Sequence changes in a nanobody against a DUF433 domain-containing protein

The target is a bacterial DUF433 domain-containing protein, and the binder is a nanobody; both are numbered sequentially along the chain shown, not by an antibody scheme.

Target sequence: MIEKSYVEKREGGYWVADSRVSLDSIVYAFLEGHTAESIQQSFPVLTLEQVYGSITYYLANGESIDAYLQEQQAAFEALKDKLRRRHPQMAQRMAEIKQQRQAAQA

Starting nanobody sequence: DVQLQESGGGLVQAGGSLRLSCAASGSISSLLAIGWWRQAPGKEREFVARITKLGLIKLADSVKGRFTISIDSAENTLALQMNRLKPEDTAVYYCFAVRFGNYWGQGTQVTVSS

Modelled complex:
Amino acid sequence: MIEKSYVEKREGGYWVADSRVSLDSIVYAFLEGHTAESIQQSFPVLTLEQVYGSITYYLANGESIDAYLQEQQAAFEALKDKLRRRHPQMAQRMAEIKQQRQAAQA
Amino acid sequence: DVQLQESGGGLVQAGGSLRLSCAASGSISSLLAIGWWRQAPGKEREFVARITKLGLIKLADSVKGRFTISIDSAENTLALQMNRLKPEDTAVYYCFAVRFGNYWGQGTQVTVSS
Repeated sequence: MIEKSYVEKREGGYWVADSRVSLDSIVYAFLEGHTAESIQQSFPVLTLEQVYGSITYYLANGESIDAYLQEQQAAFEALKDKLRRRHPQMAQRMAEIKQQRQAAQA
Repeated sequence: DVQLQESGGGLVQAGGSLRLSCAASGSISSLLAIGWWRQAPGKEREFVARITKLGLIKLADSVKGRFTISIDSAENTLALQMNRLKPEDTAVYYCFAVRFGNYWGQGTQVTVSS
């Protein structure tokens, strides 16, 4: 029997195996109290097995993944600040467009 | 197994404030995350806020700038400070916790009158 891997480490990040879905996305949804079934509905490209496998991977590797997520969040905030300083009107316009689209779908 | 008990709900006028509390039976420091969901009449439950074990906070877009989530480690309680309340915030608010699964409180009613 071949051992099955649900999470791949590549490009400095963690990913659900055989997909373009980040482990970050699955873990954050899990930490918001979503069930695996609810998560799968949000990421229909994944099977329920891939979702459960990703959650299990996180539970088994929590300290290292938590540290990774904290580092990723810090890097993302630093990038946002840099873009805001260089392109304040563009960043503001993009946020306005996103808000208008979300409000129209409400 | 984690037992959760909410308190602090009630009736408040629009523009007012409430502070919800959630007491946990085990140490909050042992949880992966703890937070709040709410369910308005006739609507599906929606995420409100949570704190992870590392202190990472997420708030739903609809409450950002108005709600604050915090942990009091000495009291072993989770708090939700709700300011500038709107009638749309009327809901049953549920405390939830994540460890090896999800745990939920019984909920506390918040009613915001116009």

Every structure and every effect on binding described here is a computed prediction, and none has been measured.

The first variant combines Leu32Phe, Arg50Lys and Asn102Leu, and it is predicted to hurt binding to the target badly. In the starting design, Leu32 in CDR1 lies lightly against the target's Phe30, Leu31, Tyr58 and Leu59. Arg50 in CDR2 rests on the target's Glu32, and Asn102 in CDR3 touches Gly33 and hydrogen-bonds to its backbone. With the changes in place, the model no longer settles on a trustworthy position for the binder, so no new contacts can be read. Leucine at 102 cannot make the side-chain hydrogen bond that asparagine makes, which probably contributes, but the three changes are not separated. The starting design remains the running best.

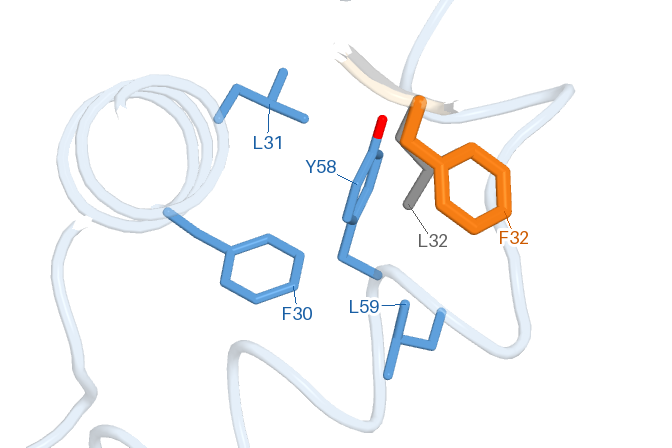
Leu32Phe laid onto the earlier design's pose, with the old side chain in gray, the new one in orange and the target's Phe30, Leu31, Tyr58 and Leu59 in blue. Here and below, any dashes link polar atoms that lie close in one sampled model; only those that persist from model to model count as bonds in the text.

The binder is next changed by Leu32Asp + Arg99Asp, and what is expected to follow is a severe impairment of binding. Leu32 sits in CDR1 beside a largely nonpolar part of the target, and Arg99 in CDR3 has only a slight contact with the target's Leu59. Again the predicted complex is too uncertain to give contacts for either aspartate. A likely reason is that short, negatively charged side chains have little to offer Phe30, Leu31 and Leu59. Neither change is kept.

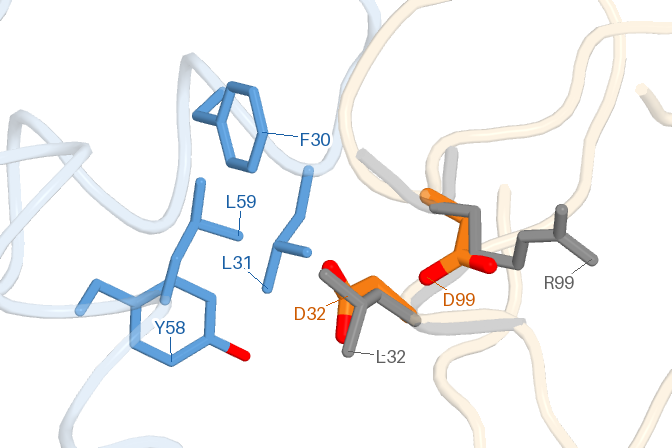
Leu32Asp and Arg99Asp laid onto the earlier design's pose, with the target's Phe30, Leu31, Tyr58 and Leu59.

Leu32Phe + Phe96Tyr + Val98Leu comes next, and the prediction, summed up in a word, is "worse". Before the change, Phe96 in CDR3 lies against the target's Glu32 and Gly33, while Val98, also in CDR3, lies against Phe30 and Leu31. All three replacements are conservative in polarity or shape, yet the modelled complex loses its dependable placement. With no contacts to compare, the result cannot be explained or assigned to one position. The running best is still the starting design.

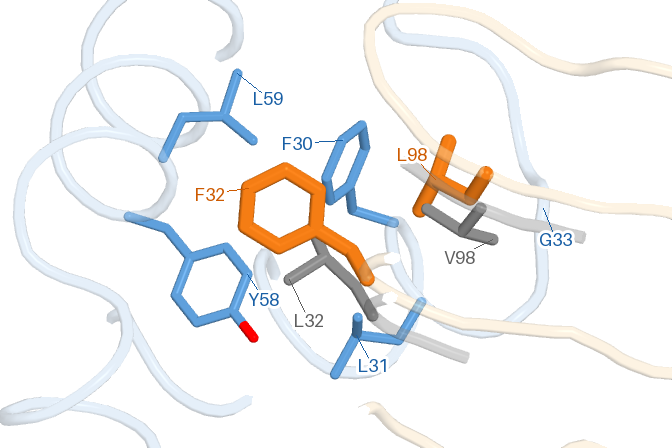
Leu32Phe and Val98Leu, with the target's Phe30, Leu31, Gly33, Tyr58 and Leu59.

Arg50Tyr, made alone, renders the binder far less potent at binding the target, according to the prediction. Arg50 in CDR2 lies against the target's Glu32, and no reliable contacts can be given for the tyrosine that replaces it. Because this is a single change, the loss belongs to position 50. The rigid bulk of an aromatic ring may be hard to accommodate there. Arginine stays.

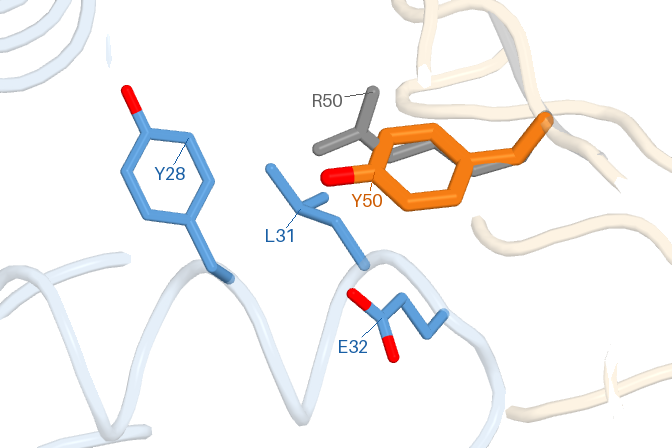
Arg50Tyr laid onto the earlier design's pose, with the target's Tyr28, Leu31 and Glu32.

The following variant carries Leu56Tyr + Phe96Tyr + Asn102Tyr, and it is predicted to leave binding about the same. Leu56 in CDR2 has only a slight contact with the target's Tyr28, whereas Tyr56 lies against Gln70 and Gln73. Tyr96 keeps the contact with Glu32 and Gly33 and adds hydrogen bonds to the backbone of Leu31 and Glu32. Tyr102 exchanges the hydrogen bond to the backbone of Gly33 for others to the backbone of Phe30 and His34, and it touches Phe30 as well as Gly33. The interface looks richer, but the contacts do not show why this brings no predicted gain. The three tyrosines are not carried forward.

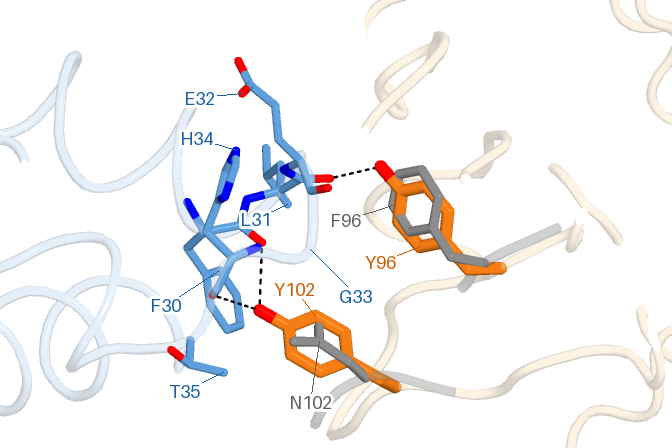
Asn102Tyr and Phe96Tyr, with the target's Phe30, Leu31, Glu32, Gly33, His34 and Thr35.

The binder is then changed by Leu54Phe + Phe96Leu, and what follows in the prediction is an enhancement of binding. Position 54 is in CDR2, where phenylalanine contacts the same target residues as leucine did, Asp66 and Gln70. In CDR3, Leu96 keeps only a light touch on Glu32 and Gly33. Elsewhere, the binder's Arg50 gains a salt bridge with the target's Glu32. The larger nonpolar surface of Phe54 may help, but the two changes are not tested apart. Both are carried forward, and this variant becomes the running best.

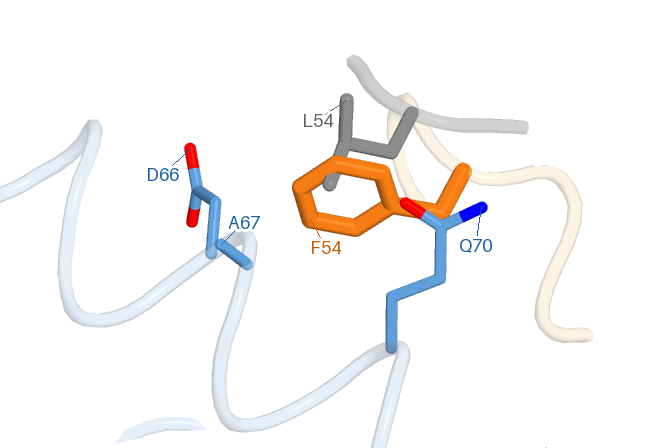
Leu54Phe, with the target's Asp66, Ala67 and Gln70.

Arg50Tyr is tried again on this new background, and in a word the prediction is "worse", by a large margin. Arg50 now both touches the target's Glu32 and forms a salt bridge with it. With tyrosine in its place, the model once more fails to give a dependable arrangement. The same change is predicted to fail both with and without that salt bridge in the parent, which suggests that the tyrosine itself is poorly suited to this site. The running best keeps Arg50.

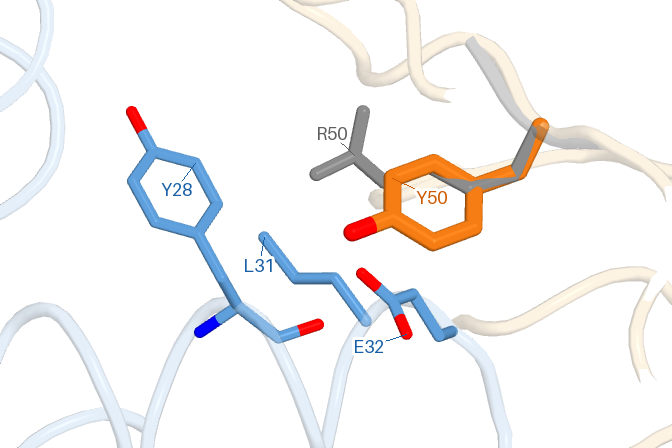
Arg50Tyr laid onto the earlier design's pose, with the target's Tyr28, Leu31 and Glu32.

Arg50Leu renders the binder more potent at binding the target, again as a prediction. The salt bridge with Glu32 is lost, but Leu50 lies against both Leu31 and Glu32 of the target. The whole pose shifts: the binder's Leu32 now contacts Phe30 and Leu59 rather than Leu31, and Thr52 reaches Leu31, while Ala33 gives up its contact with Leu31 and Trp37 its contact with His34. A compact, nonpolar side chain probably suits the surface beside Leu31, and the binder's Lys58 still supplies a positive charge to Glu32. Arg50Leu is carried forward in the new running best.

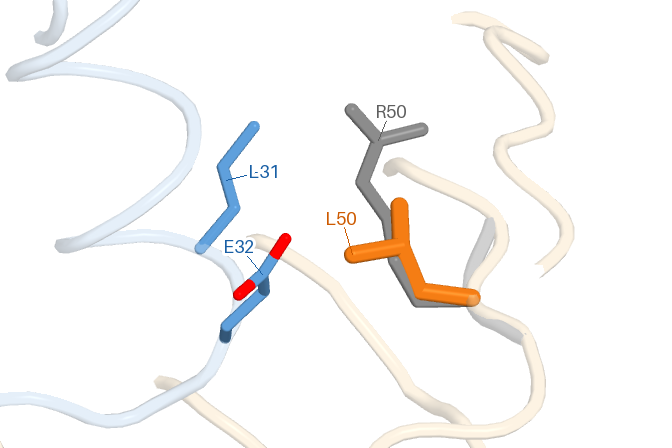
Arg50Leu, with the old binder laid onto the new pose and the target's Leu31 and Glu32.

The next variant adds Leu32Arg + Ala33Ser + Phe54Trp, and together they are predicted to help binding to the target. In CDR1, Arg32 lies against the target's Tyr58 and Leu59, where Leu32 had touched Phe30 and Leu59. Ser33 hydrogen-bonds to the backbone of Leu31, which Ala33 had met only lightly. In CDR2, Phe54 had rested on Gly62, Glu63 and Asp66; Trp54 instead covers Tyr28, Asp66, Leu69 and Gln70 and hydrogen-bonds to Gln73. The pose moves again, bringing Trp37 against Gly33 and His34 and Leu56 against Gln73, at the cost of contacts from Leu50 and Thr52 to Leu31 and a hydrogen bond from Thr52 to Asp66. Tryptophan's large aromatic surface, with its capacity for a polar contact, plausibly suits this mixed patch, although the gain belongs to the three changes jointly. All three are carried forward.

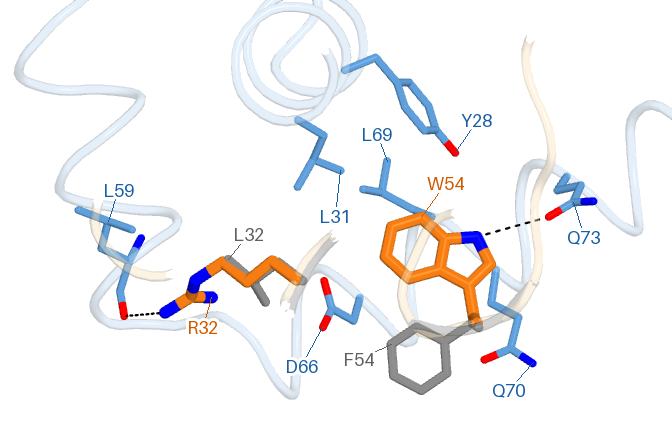
Phe54Trp and Leu32Arg, with the old binder laid onto the new pose and the target's Tyr28, Leu31, Leu59, Asp66, Leu69, Gln70 and Gln73.

The binder is now changed by Trp54Arg alone, and the expected consequence is an impairment of binding. Arg54 forms a salt bridge with the target's Asp66 and lies against Gly62, Glu63 and Asp66, but the contacts that Trp54 made with Tyr28, Leu69, Gln70 and Gln73 disappear. The pose shifts as well: Arg32 turns from Tyr58 and Leu59 to Phe30, Leu50 and Thr52 regain Leu31, and Trp37 loses its hydrogen bond to the backbone of Glu32. The new charge pairing apparently does not make up for the lost aromatic surface. Trp54 stays in the running best.

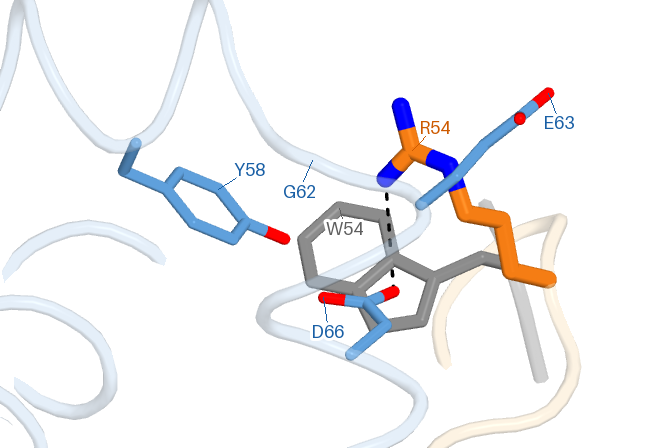
Trp54Arg, with the old binder laid onto the new pose and the target's Tyr58, Gly62, Glu63 and Asp66.

For Asn102Asp the one-word prediction is "worse", and the drop is large. Asn102, in CDR3, touches the target's Gly33 and hydrogen-bonds to its backbone; Asp102 keeps only a faint contact and no hydrogen bond. The pose shifts, so that Trp37 leaves Gly33 and His34 and Arg32 leaves Tyr58, while Leu50 and Thr52 recover contacts with Leu31, and Thr52 a hydrogen bond to Asp66. The added negative charge is probably unwelcome next to the target's acidic Glu32. Asparagine is retained.

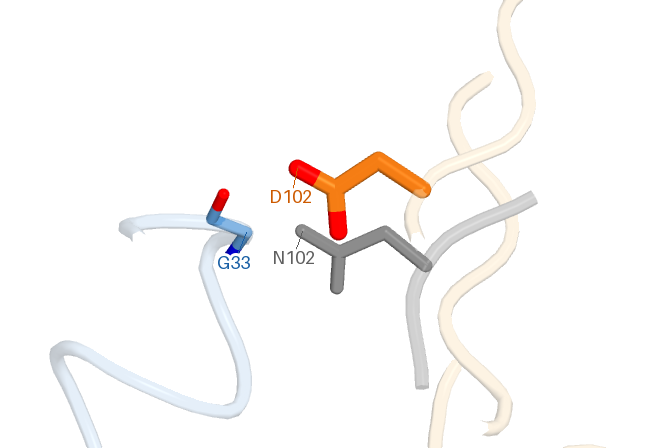
Asn102Asp, with the target's Gly33.

Lys58Arg renders the binder neither more nor less potent at binding the target, as far as the prediction can tell. Lys58 in CDR2 forms a salt bridge with the target's Glu32. Arg58 preserves it and also rests against Tyr28. Both side chains are positively charged, which probably explains why they are interchangeable here. The change is not carried forward, and the running best keeps lysine.

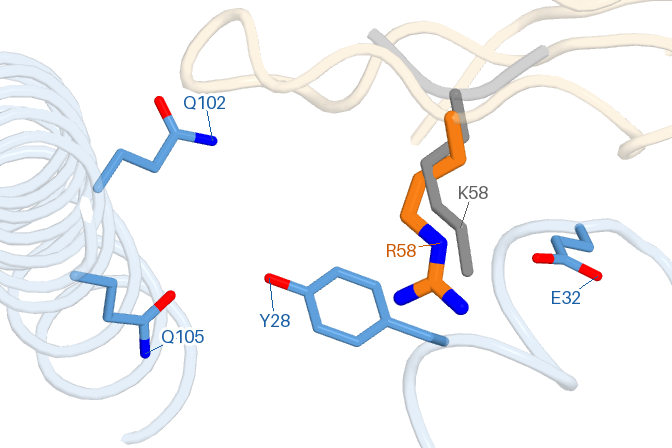
Lys58Arg, with the target's Tyr28, Glu32, Gln102 and Gln105.

The next variant is Arg32Lys + Phe100Val, and it is predicted to hurt binding to the target severely. Lys32 still touches Leu59 but exchanges Tyr58 for Phe30. Phe100, in CDR3, has only a glancing contact with Phe30 and Leu59, and Val100 has no lasting contact with the target at all. With the shift in pose, Trp54 loses Tyr28 and Leu69, and Trp37 loses Gly33, although Leu50 and Thr52 move back to Leu31. The smaller valine may support the loop less well than phenylalanine, but the pair is not separated. Neither change is kept.

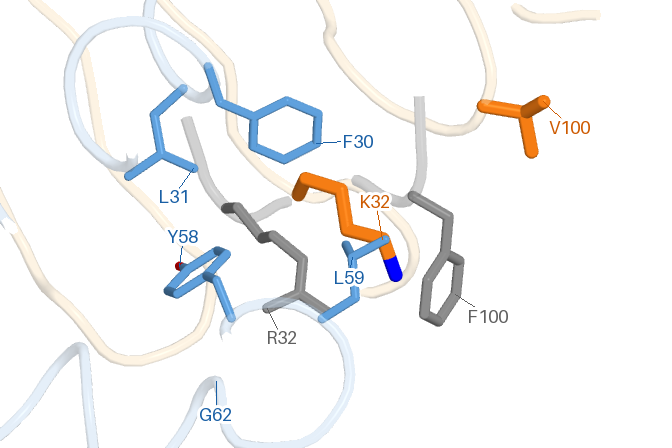
Arg32Lys and Phe100Val, with the target's Phe30, Leu31, Tyr58, Leu59 and Gly62.

The binder is changed by Leu56Arg + Val98Leu, and what follows for predicted binding is a marked impairment. Arg56 keeps the contact with the target's Tyr28 but loses Gln73. Leu98 still lies against Phe30 and Leu31, just as Val98 did. Arg32 gains a hydrogen bond to Tyr58 but leaves Leu59, and Trp54 moves its hydrogen bond from Gln73 to Tyr28. Asn102 also loses its hydrogen bond to the backbone of Gly33, which may account for part of the decline. The running best retains Leu56 and Val98.

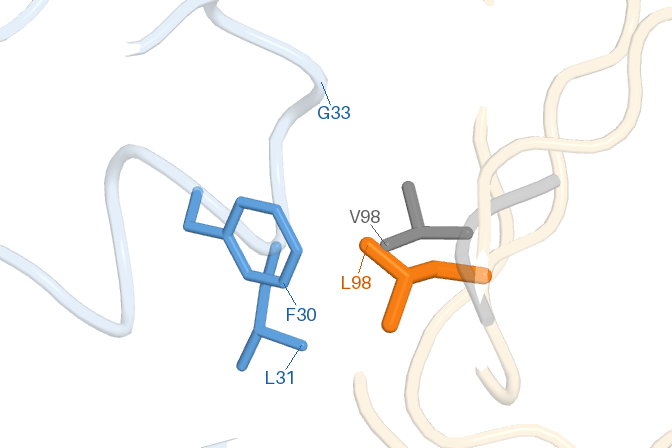
Val98Leu, with the target's Phe30, Leu31 and Gly33.

Leu50Met + Trp54Tyr + Leu56Thr, three changes within CDR2, comes out in prediction as "worse", and by a wide margin. Met50 contacts Leu31 as well as Glu32, so that site loses nothing visible. Tyr54, however, retains only Asp66 and Gln70, giving up Tyr28, Leu69 and the hydrogen bond to Gln73, and Thr56 has just a weak hold on Tyr28 and Gln73. The smaller side chains at 54 and 56 probably cover too little of the target, though their shares of the loss remain unknown. None of the three is carried forward.

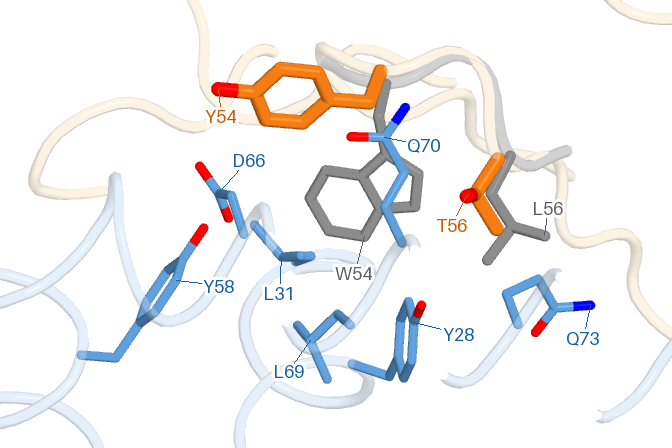
Trp54Tyr and Leu56Thr, with the target's Tyr28, Leu31, Tyr58, Asp66, Leu69, Gln70 and Gln73.

Arg32Thr + Thr52Ile + Leu56Met renders the binder much less potent at binding the target, according to the prediction. Thr32 touches Leu31 instead of Tyr58 and Leu59. Ile52 lies more firmly against Tyr28 and Leu31 than Thr52 did, and Met56 matches Leu56 in contacting Tyr28 and Gln73. The binder's Lys53 even gains a salt bridge with Asp66, and Leu50 regains Leu31, but Trp54 loses its hydrogen bond to Gln73 and Asn102 its close contact with Gly33. Threonine is probably too short to replace arginine at position 32, although the changes are again combined. The running best is unchanged.

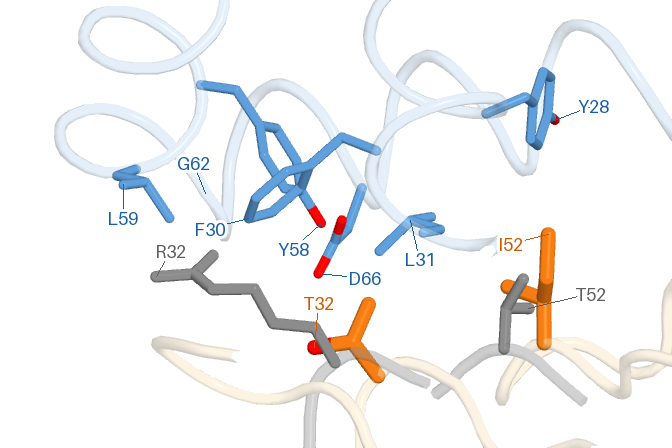
Arg32Thr and Thr52Ile, with the target's Tyr28, Phe30, Leu31, Tyr58, Leu59, Gly62 and Asp66.

The overall best is therefore the variant that brought in Arg32, Ser33 and Trp54 on a background already carrying Leu50 and Leu96. It is predicted to bind far better than the starting design.

Sequence of the best design: DVQLQESGGGLVQAGGSLRLSCAASGSISSLRSIGWWRQAPGKEREFVALITKWGLIKLADSVKGRFTISIDSAENTLALQMNRLKPEDTAVYYCLAVRFGNYWGQGTQVTVSS

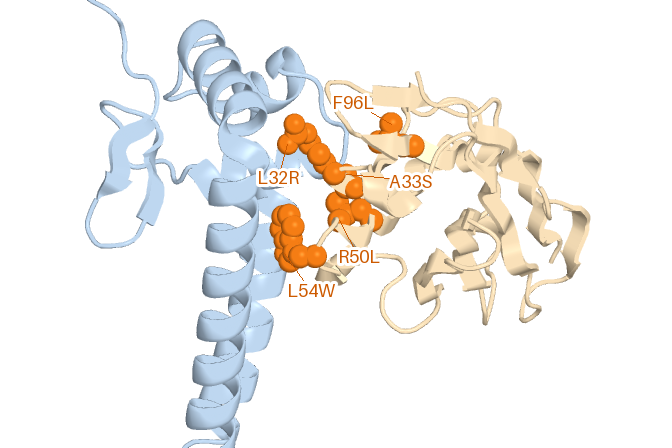
The whole final complex, with the target in pale blue, the binder in pale orange and the side chains that differ from the start shown as orange spheres.

Taken together, the predictions favor a binder that meets the target's Tyr28 to His34 stretch with a mixture of nonpolar, polar and positively charged side chains, and that covers the neighboring helical surface from Asp66 to Gln73 with a large aromatic one. Position 54 carries that second contact: tryptophan is favored, arginine is worse on its own, and tyrosine appears only in a losing combination. Position 50 favors compact, nonpolar leucine and should not be tyrosine, while methionine remains unresolved. Position 58 needs a positive charge facing Glu32, and lysine and arginine serve equally well. Position 102 favors asparagine, with its hydrogen bond to the backbone of Gly33; aspartate is to be avoided, and tyrosine is tolerated in one combination.

Other lessons are less certain, because the changes came in groups. Arginine at 32 and serine at 33 belong to a winning set, and the alternatives tried at 32 all sit in losing sets. Leucine at 56 is a sensible default, since arginine, threonine and methionine occur only in losing combinations, while tyrosine occurs in a neutral one. Valine at 98, facing Phe30 and Leu31, is best left alone for the same reason. Trp37 and Phe47, the framework residues that meet Glu32, were never varied, so the predictions show their contacts but not how far they could be changed.